# Nanobody substitutions against a polymerase beta nucleotidyltransferase domain-containing protein

The target was a polymerase beta nucleotidyltransferase domain-containing protein from Gammaproteobacteria.

Target sequence: MISVYGYGSYFKGSSQYKDIDILITHISTDYNSCLEVIALKKSIVNEIEGADVTILSCVAESEFNFIQQSRAILLSEFLQNTNNRILTELFDKVRGYKNITRHLNGTKTVG

Starting nanobody (numbered sequentially, without an antibody scheme): DVQLQASGGGSVQAGGSLRLSCVASQNIISFEAMGWYRQVPGSQRERVALIADKLISYAGSVEGRFTISRDNAKNSIYLQMNNLKPEDSAVYYCRAFDGTSYWGQGTQVTVSS

Modelled complex:
């Protein structure tokens, strides 16, 4: 299982964000699973301008407890394989926070 | 073999500051996480601060007072400890994690009231 979380000011609605902070966690550490996680990171960085992506194994996260302490939000889960439909939904969800941020500051950007 | 050398401990009055350093014998980019733990006699080691890439996590008792940082060029992590309290007195250990834990020797911090 691969999980994608958002944290930091962008996902808290701040207009003063520096990066779009994303955390990927993964249970399996075998070779193919690691390649899949790296490919997912590359896809996010290519599609989301300003994305800053960190990868942790679930074992490392259990020591770190970052998700709870940062109040990170779950954006997506990939149970067996990355799927293009799930990727598209992830990208749309991330981009939706950008629109919310602009609306909260009374500025709307068209087109 | 991974070697971690912690330094910078000492004695200080309450309200004072110290900066701990930990130098690794290998490139610290290869570790999934690094950090600082502390131990008083008769207790288990407790997490103080962890860093993994850009992620930083603190124990609640030190948040706002302590700052962890990393310098990849010097293969080092640091712990800046401000507004020290007697409760912060302990042996401080550097840790690195790559699926296996590696521990430094420790450095003593003593805070006098």
């Amino acid at each position: 299982m691969i999980s994608v979380y958002g944290y930091g000011s962008y996902f808290k609605g701040s207009s003063q964000y520096k990066d779009i902070d994303i955390l990927i966690t993964h249970i399996s550490t075998d070779y193919n699973s690691c390649l899949e996680v790296i490919a997912l990171k590359k896809s996010i960085v290519n599609e989301i301008e300003g994305a800053d992506v960190t990868i942790l194994s679930c074992v490392a996260e259990s020591e770190f407890n970052f998700i709870q302490q940062s109040r990170a939000i779950l954006l997506s889960e990939f149970l067996q394989n990355t799927n293009n439909r799930i990727l598209t939904e992830l990208f749309d969800k991330v981009r939706g926070y950008k629109n919310i941020t602009r609306h909260l500051n009374g500025t709307k950007t068209v087109g | 073999d991974v070697q971690l050398q912690a330094s910078g401990g000492g004695s200080v009055q309450a309200g004072g500051s110290l900066r701990l350093s930990c130098v690794a014998s290998q490139n610290i980019i290869s570790f999934e996480a690094m950090g600082w733990y502390r131990q008083v006699p008769g207790s288990q080691r407790e997490r103080v601060a962890l860093i993994a890439d850009k992620l930083i996590s603190y124990a609640g008792s030190v948040e706002g007072r302590f700052t962890i940082s990393r310098d990849n060029a010097k293969n080092s992590i640091y712990l800046q400890m401000n507004n020290l309290k007697p409760e912060d007195s302990a042996v401080y250990y550097c840790r690195a994690f790559d699926g296996t834990s590696y521990w430094g020797q420790g450095t003593q911090v003593t805070v006098s009231s």

Every structure and outcome here came from computational prediction, not from measurement.

## Ala52Val

Ala52Val ranked lower than the starting design, which remained the baseline. Ala52 in CDR2 had packed against the target's Phe64, but the valine variant could not be placed reliably. There may have been too little room for a branched side chain.

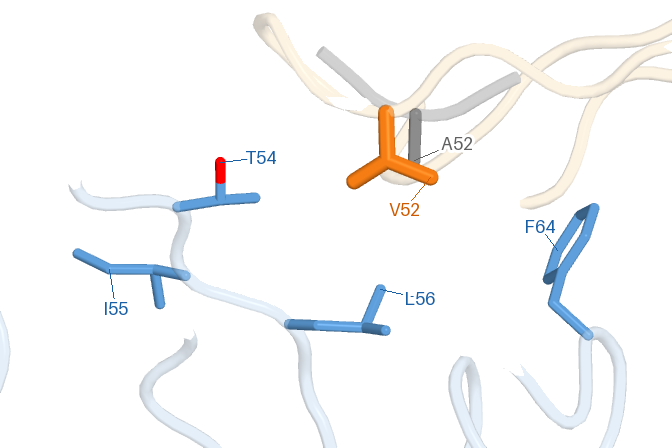
Ala52Val near target Thr54, Leu56 and Phe64, with the old side chain gray, the new one orange and target residues blue. Throughout, dashed lines are the polar contacts of just the one model drawn; a bond that most other predictions lack is treated as absent in the text.

## Lys54Arg + Ile56Lys + Arg95Pro

Lys54Arg + Ile56Lys + Arg95Pro was predicted to be harmful, and no dependable complex emerged. Lys54 had formed a salt bridge with target Asp52, and Arg95 in CDR3 another with Glu63, while Ile56 only grazed the target. Proline cannot replace a charge pair, though blame could not be assigned to one substitution.

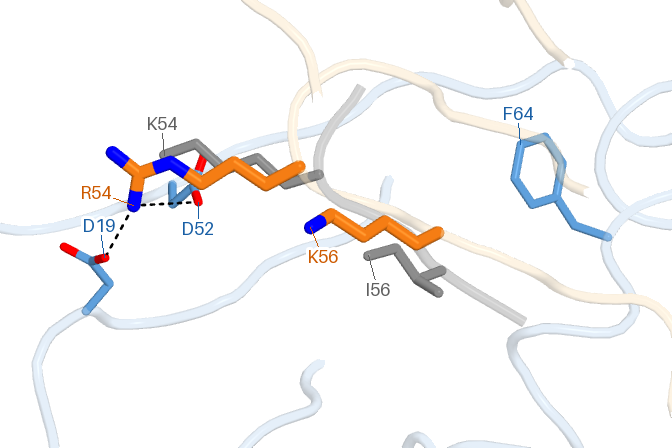
Lys54Arg and Ile56Lys with target Asp19, Asp52 and Phe64.

## Asp98Leu

Asp98Leu ranked higher and became the baseline. Neither side chain at this CDR3 position touched the target consistently, so the effect was probably indirect. Framework residues Tyr37 and Arg47 gained hydrogen bonds to target Glu63, and the binder's Leu50 now packed against it, while binder Ser57 lost its bond to target Gln69. Removing a negative charge may have eased the approach to that glutamate.

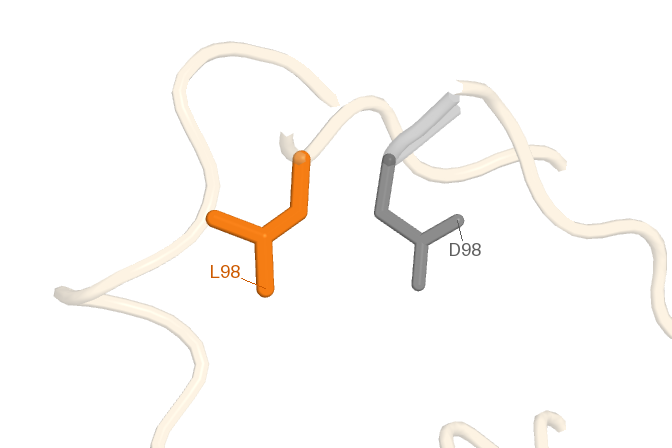
Asp98Leu, with no target residue close enough to draw.

## Leu55Ile

Leu55Ile was superior by the score and was carried forward. In the baseline, this CDR2 leucine lay against target Tyr7, Thr54 and Phe66. Isoleucine kept those and added Phe64, although the binder's Glu32 lost touch with target Ala60. Its beta-branched shape may have fitted this largely aromatic patch better.

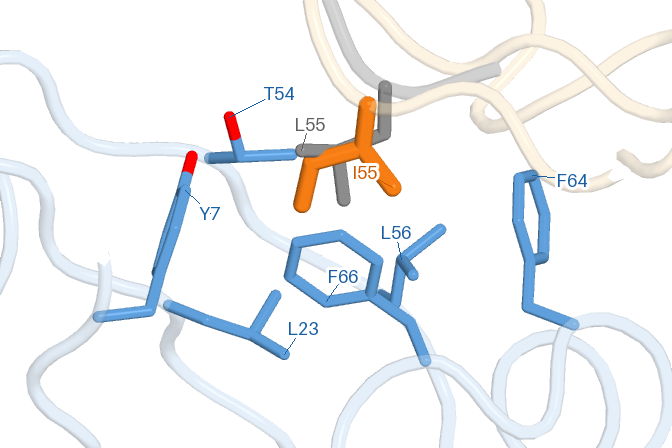
Leu55Ile among target Tyr7, Thr54, Phe64 and Phe66.

## Leu50Val + Ile55Tyr + Arg95Phe

Leu50Val + Ile55Tyr + Arg95Phe ranked far lower. The binder shifted, with Val50 trading target Glu63 for Phe66, and Tyr55 leaving Thr54 and Phe64 while reaching Ser70. Phe95 packed on target Phe64 in place of the salt bridge to Glu63, which also lost its hydrogen bond from Tyr37. New hydrophobic contacts apparently did not make up for this.

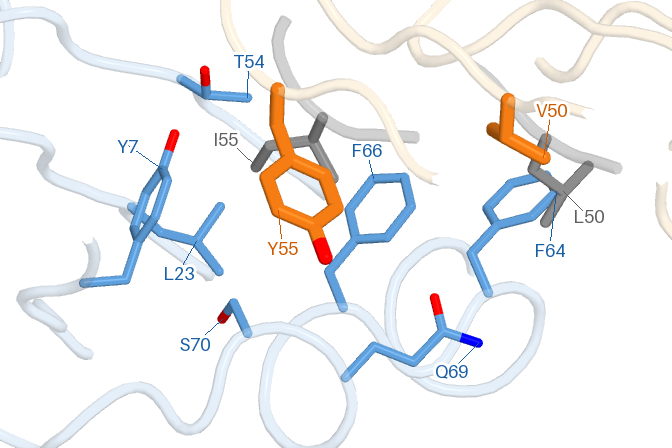
Ile55Tyr and Leu50Val with target Tyr7, Phe64, Phe66 and Ser70.

## Ser57Arg + Gly99Ser + Thr100Arg

Ser57Arg + Gly99Ser + Thr100Arg was predicted to be helpful, and all three entered the baseline. Arg57 in CDR2 still packed on target Phe64, but hydrogen-bonded to the backbone of Glu63, where serine had bonded to Phe64's backbone and Gln69. In CDR3, Ser99 gained a backbone hydrogen bond to target Thr29, while Arg100 made no lasting contact. The binder's Glu32 also picked up target His26. Any of the three could have been responsible.

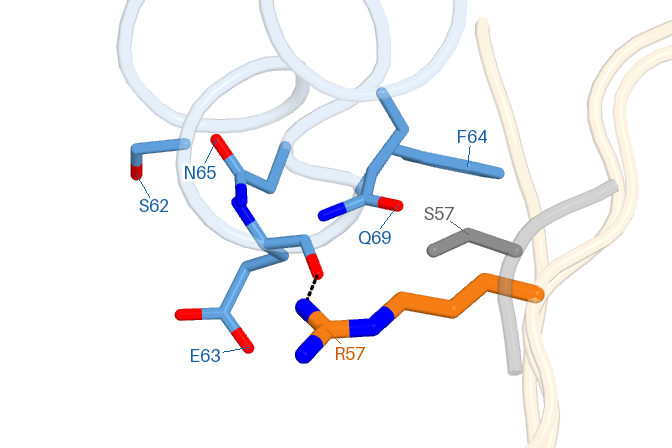
Ser57Arg beside target Glu63, Phe64 and Gln69.

## Leu50Phe

Leu50Phe was far inferior by the score. Leucine at this CDR2 position had rested on target Glu63 and Phe64, whereas the ring met Ala60 and Phe64. The binder moved, bringing CDR1 against target Cys34 and Ile38 and pulling Glu32 off His26. The ring was probably too bulky for the existing fit.

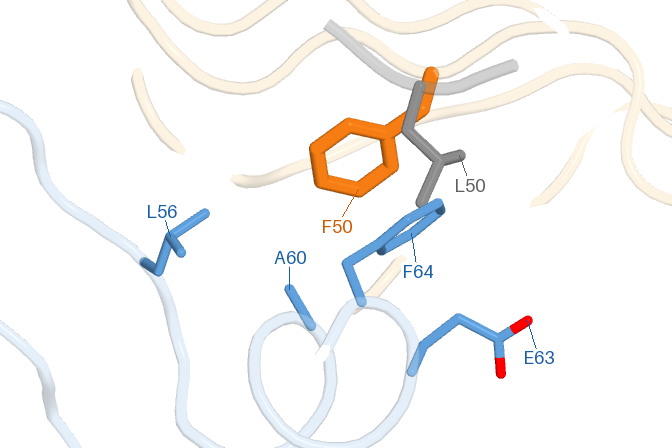
Leu50Phe near target Ala60, Glu63 and Phe64.

## Phe97Leu

Phe97Leu ranked far below the baseline. The CDR3 ring had covered target Ala60 and Glu63, while leucine touched Val59 and Glu63. Again the pose changed and Glu32 lost target His26, suggesting that the broad ring helped set the binder's orientation.

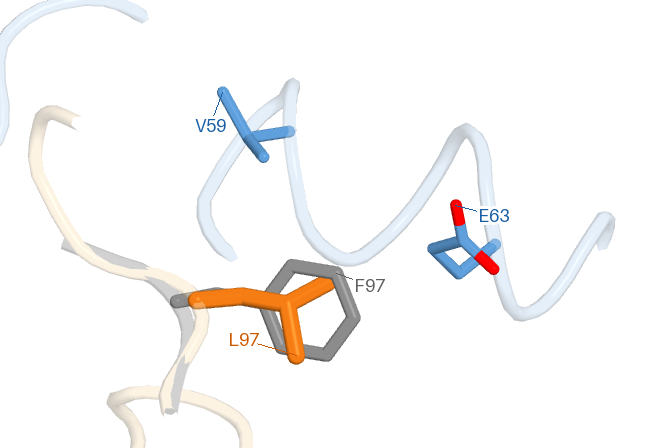
Phe97Leu with target Val59 and Glu63, the old binder laid onto the new pose.

## Ile55Met

Ile55Met was predicted to be very harmful. Methionine retained target Thr54, Phe64 and Phe66 and even added Leu56. However, binder Asp53 lost its hydrogen bond to target Thr54, and binder Lys54 lost its packing on Tyr7 and its salt bridge to Asp21. The more rigid isoleucine may have held these CDR2 neighbours in place.

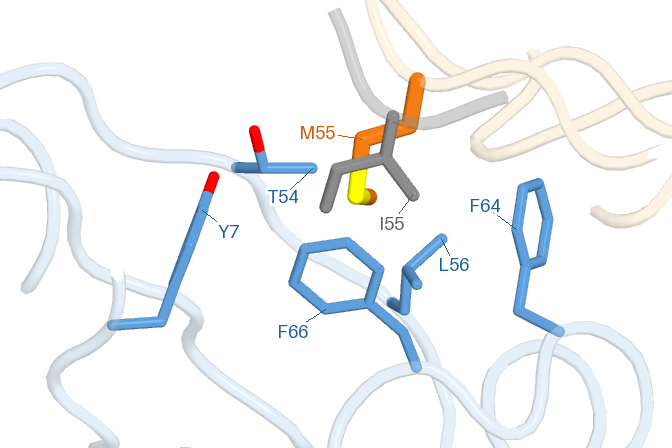
Ile55Met among target Thr54, Leu56, Phe64 and Phe66.

## Ile55Leu + Arg57Ile + Ser99His

Ile55Leu + Arg57Ile + Ser99His ranked much lower. Leu55 gave up target Phe64, echoing the earlier comparison with isoleucine. Ile57 still packed on Phe64 but lacked a side-chain donor for the Glu63 backbone. His99 preserved the backbone bond to target Thr29, making the CDR2 changes the likelier culprits.

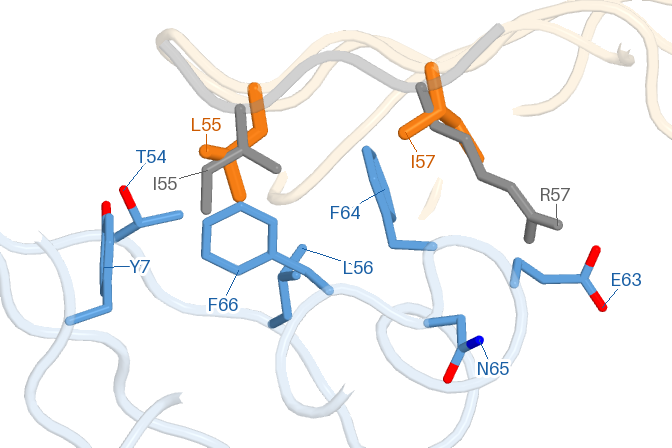
Ile55Leu and Arg57Ile with target Thr54, Glu63, Phe64 and Phe66.

## Ala52Gln + Asp53Leu + Lys54Ser

Ala52Gln + Asp53Leu + Lys54Ser was greatly inferior by the score, with no trustworthy binding mode. It enlarged the small residue facing target Phe64, removed the carboxylate that hydrogen-bonded to Thr54, and deleted the charge paired with Asp21 and Asp52. Each was a plausible cause.

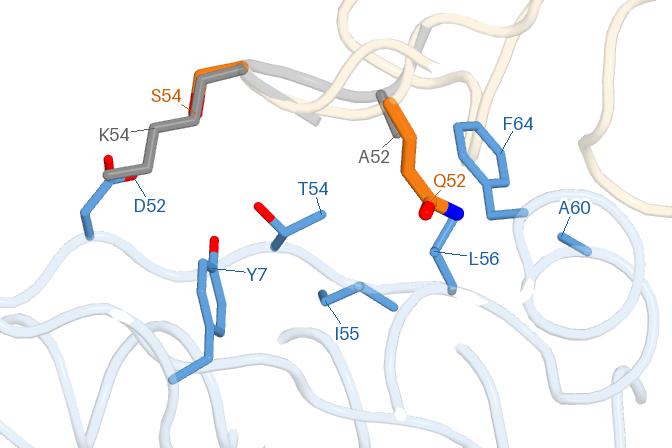
Ala52Gln and Lys54Ser near target Tyr7, Asp52 and Phe64, the variant laid onto the earlier design's pose.

## Ile51Leu + Arg57Lys + Arg95Ile

Ile51Leu + Arg57Lys + Arg95Ile was predicted to be strongly harmful. Position 51 in CDR2 stayed marginal to the interface, and Lys57 bonded to the backbones of both target Glu63 and Phe64. The clearest loss came with Ile95, which gave up the Glu63 salt bridge and found no stable partner.

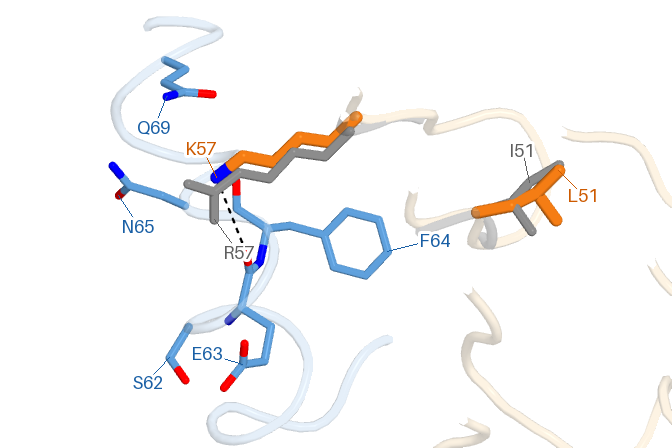
Arg57Lys and Ile51Leu with target Glu63, Phe64 and Asn65.

## Arg95Phe

On its own, Arg95Phe ranked far lower and left the complex without a reliable pose. An uncharged ring could not pair with target Glu63. This isolated position 95 and suggested that losing the arginine had also hurt the earlier combinations that replaced it.

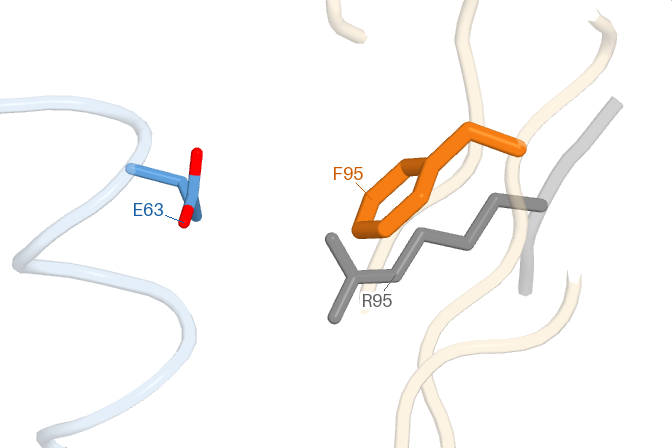
Arg95Phe opposite target Glu63.

## Ile51Val + Ile55Met + Arg57Ser

Ile51Val + Ile55Met + Arg57Ser fell far down the ranking. Met55 spread to target Tyr7 and Leu23, and Val51 only brushed Phe64. Target Glu63 lost both the backbone bond from position 57 and a salt bridge from Arg47. As with methionine alone, wider contact at position 55 came with losses elsewhere.

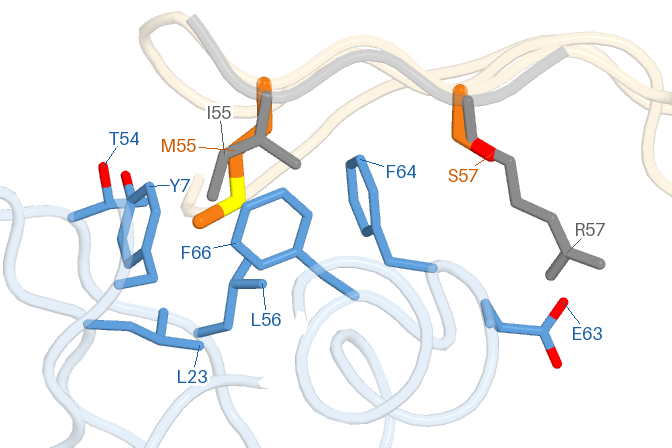
Ile55Met and Arg57Ser with target Tyr7, Leu23, Glu63 and Phe64.

## Ile51Phe

Ile51Phe was inferior by the score. Both side chains merely skimmed target Phe64, so direct contact did not explain the result. Arg57 gained target Gln69, but Arg47 lost its Glu63 salt bridge and Lys54 left Tyr7, perhaps because the larger residue disturbed the binder's own packing.

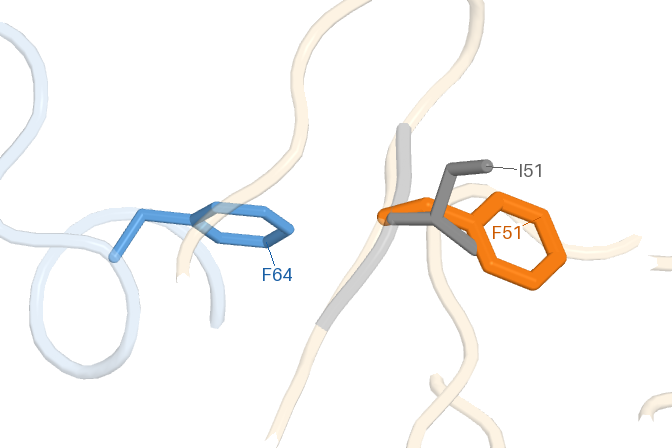
Ile51Phe near target Phe64.

## Leu50Ile + Ala52Gly + Arg57Lys

Leu50Ile + Ala52Gly + Arg57Lys ranked lower. Ile50 kept target Glu63 and Phe64, and Lys57 bonded to both their backbones, but glycine lacked the methyl group that had packed on Phe64. In CDR1, Glu32 lost several contacts while Ile29 and Phe31 met target Cys34. The lost methyl may have contributed, though it was not tested alone.

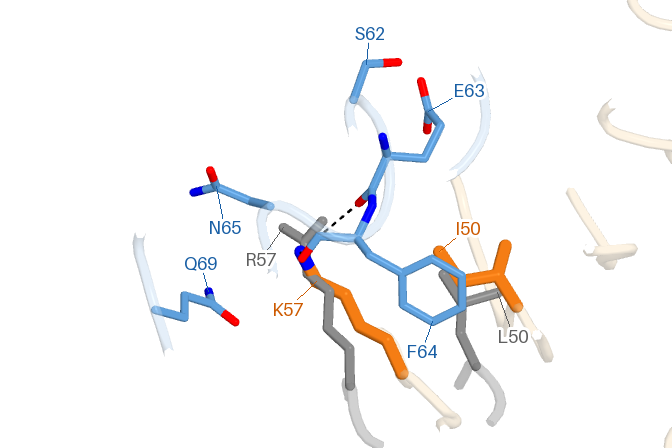
Arg57Lys and Leu50Ile with target Glu63, Phe64 and Asn65.

## Leu50Glu

Leu50Glu was predicted to be severely harmful, and the binder had no convincing placement. In leucine's position, a carboxylate would face the ring of target Phe64 and the like charge of Glu63, probably a poor match for both.

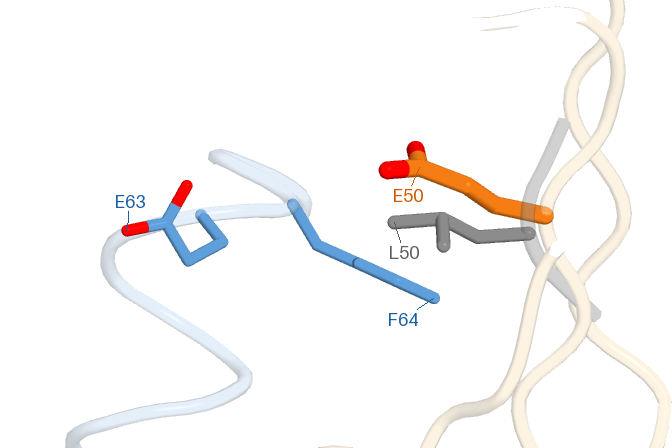
Leu50Glu beside target Glu63 and Phe64.

## The resulting design and the target's preferences

The best design carried Leu55Ile + Ser57Arg + Asp98Leu + Gly99Ser + Thr100Arg. It ranked far higher than the start, and its interface was predicted with confidence.

Final sequence: DVQLQASGGGSVQAGGSLRLSCVASQNIISFEAMGWYRQVPGSQRERVALIADKIIRYAGSVEGRFTISRDNAKNSIYLQMNNLKPEDSAVYYCRAFLSRSYWGQGTQVTVSS

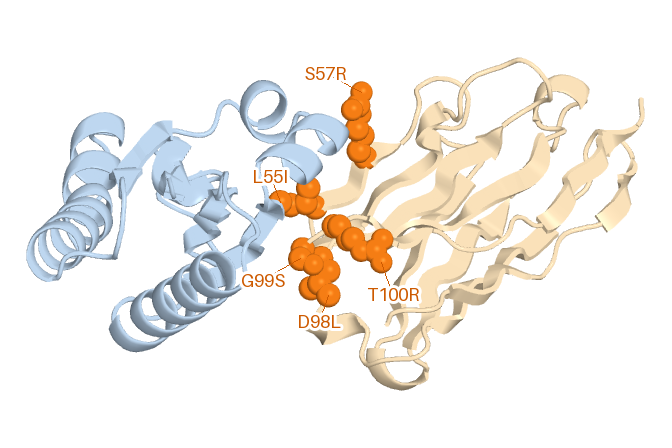
The final complex, with the target pale blue, the binder pale orange and side chains that differ from the start as orange spheres.

The predictions favored an interface centred on target Glu63 and Phe64. Around the glutamate they favored positive charge and hydrogen-bond donors: Arg95 and Arg47 as salt-bridge partners, Tyr37 as a donor, and Arg57 reaching the backbone. Around Phe64 they favored closely sized hydrophobic groups, namely leucine at 50, alanine at 52 and isoleucine at 55, with the ring of Phe97 nearby on target Ala60.

Polar contacts completed the modelled site. Binder Lys54 paired with target Asp21 and Asp52, Asp53 bonded to target Thr54, and Glu32 bonded to target His26 and the backbone of target Ser57, though none of these binder residues was tested singly.

The predictions argued against replacing Arg95, shrinking Phe97, enlarging positions 50 to 52, or putting an acid at 50 or 98. They also disfavored methionine at 55, whose extra contacts came at the expense of the polar pairs around it.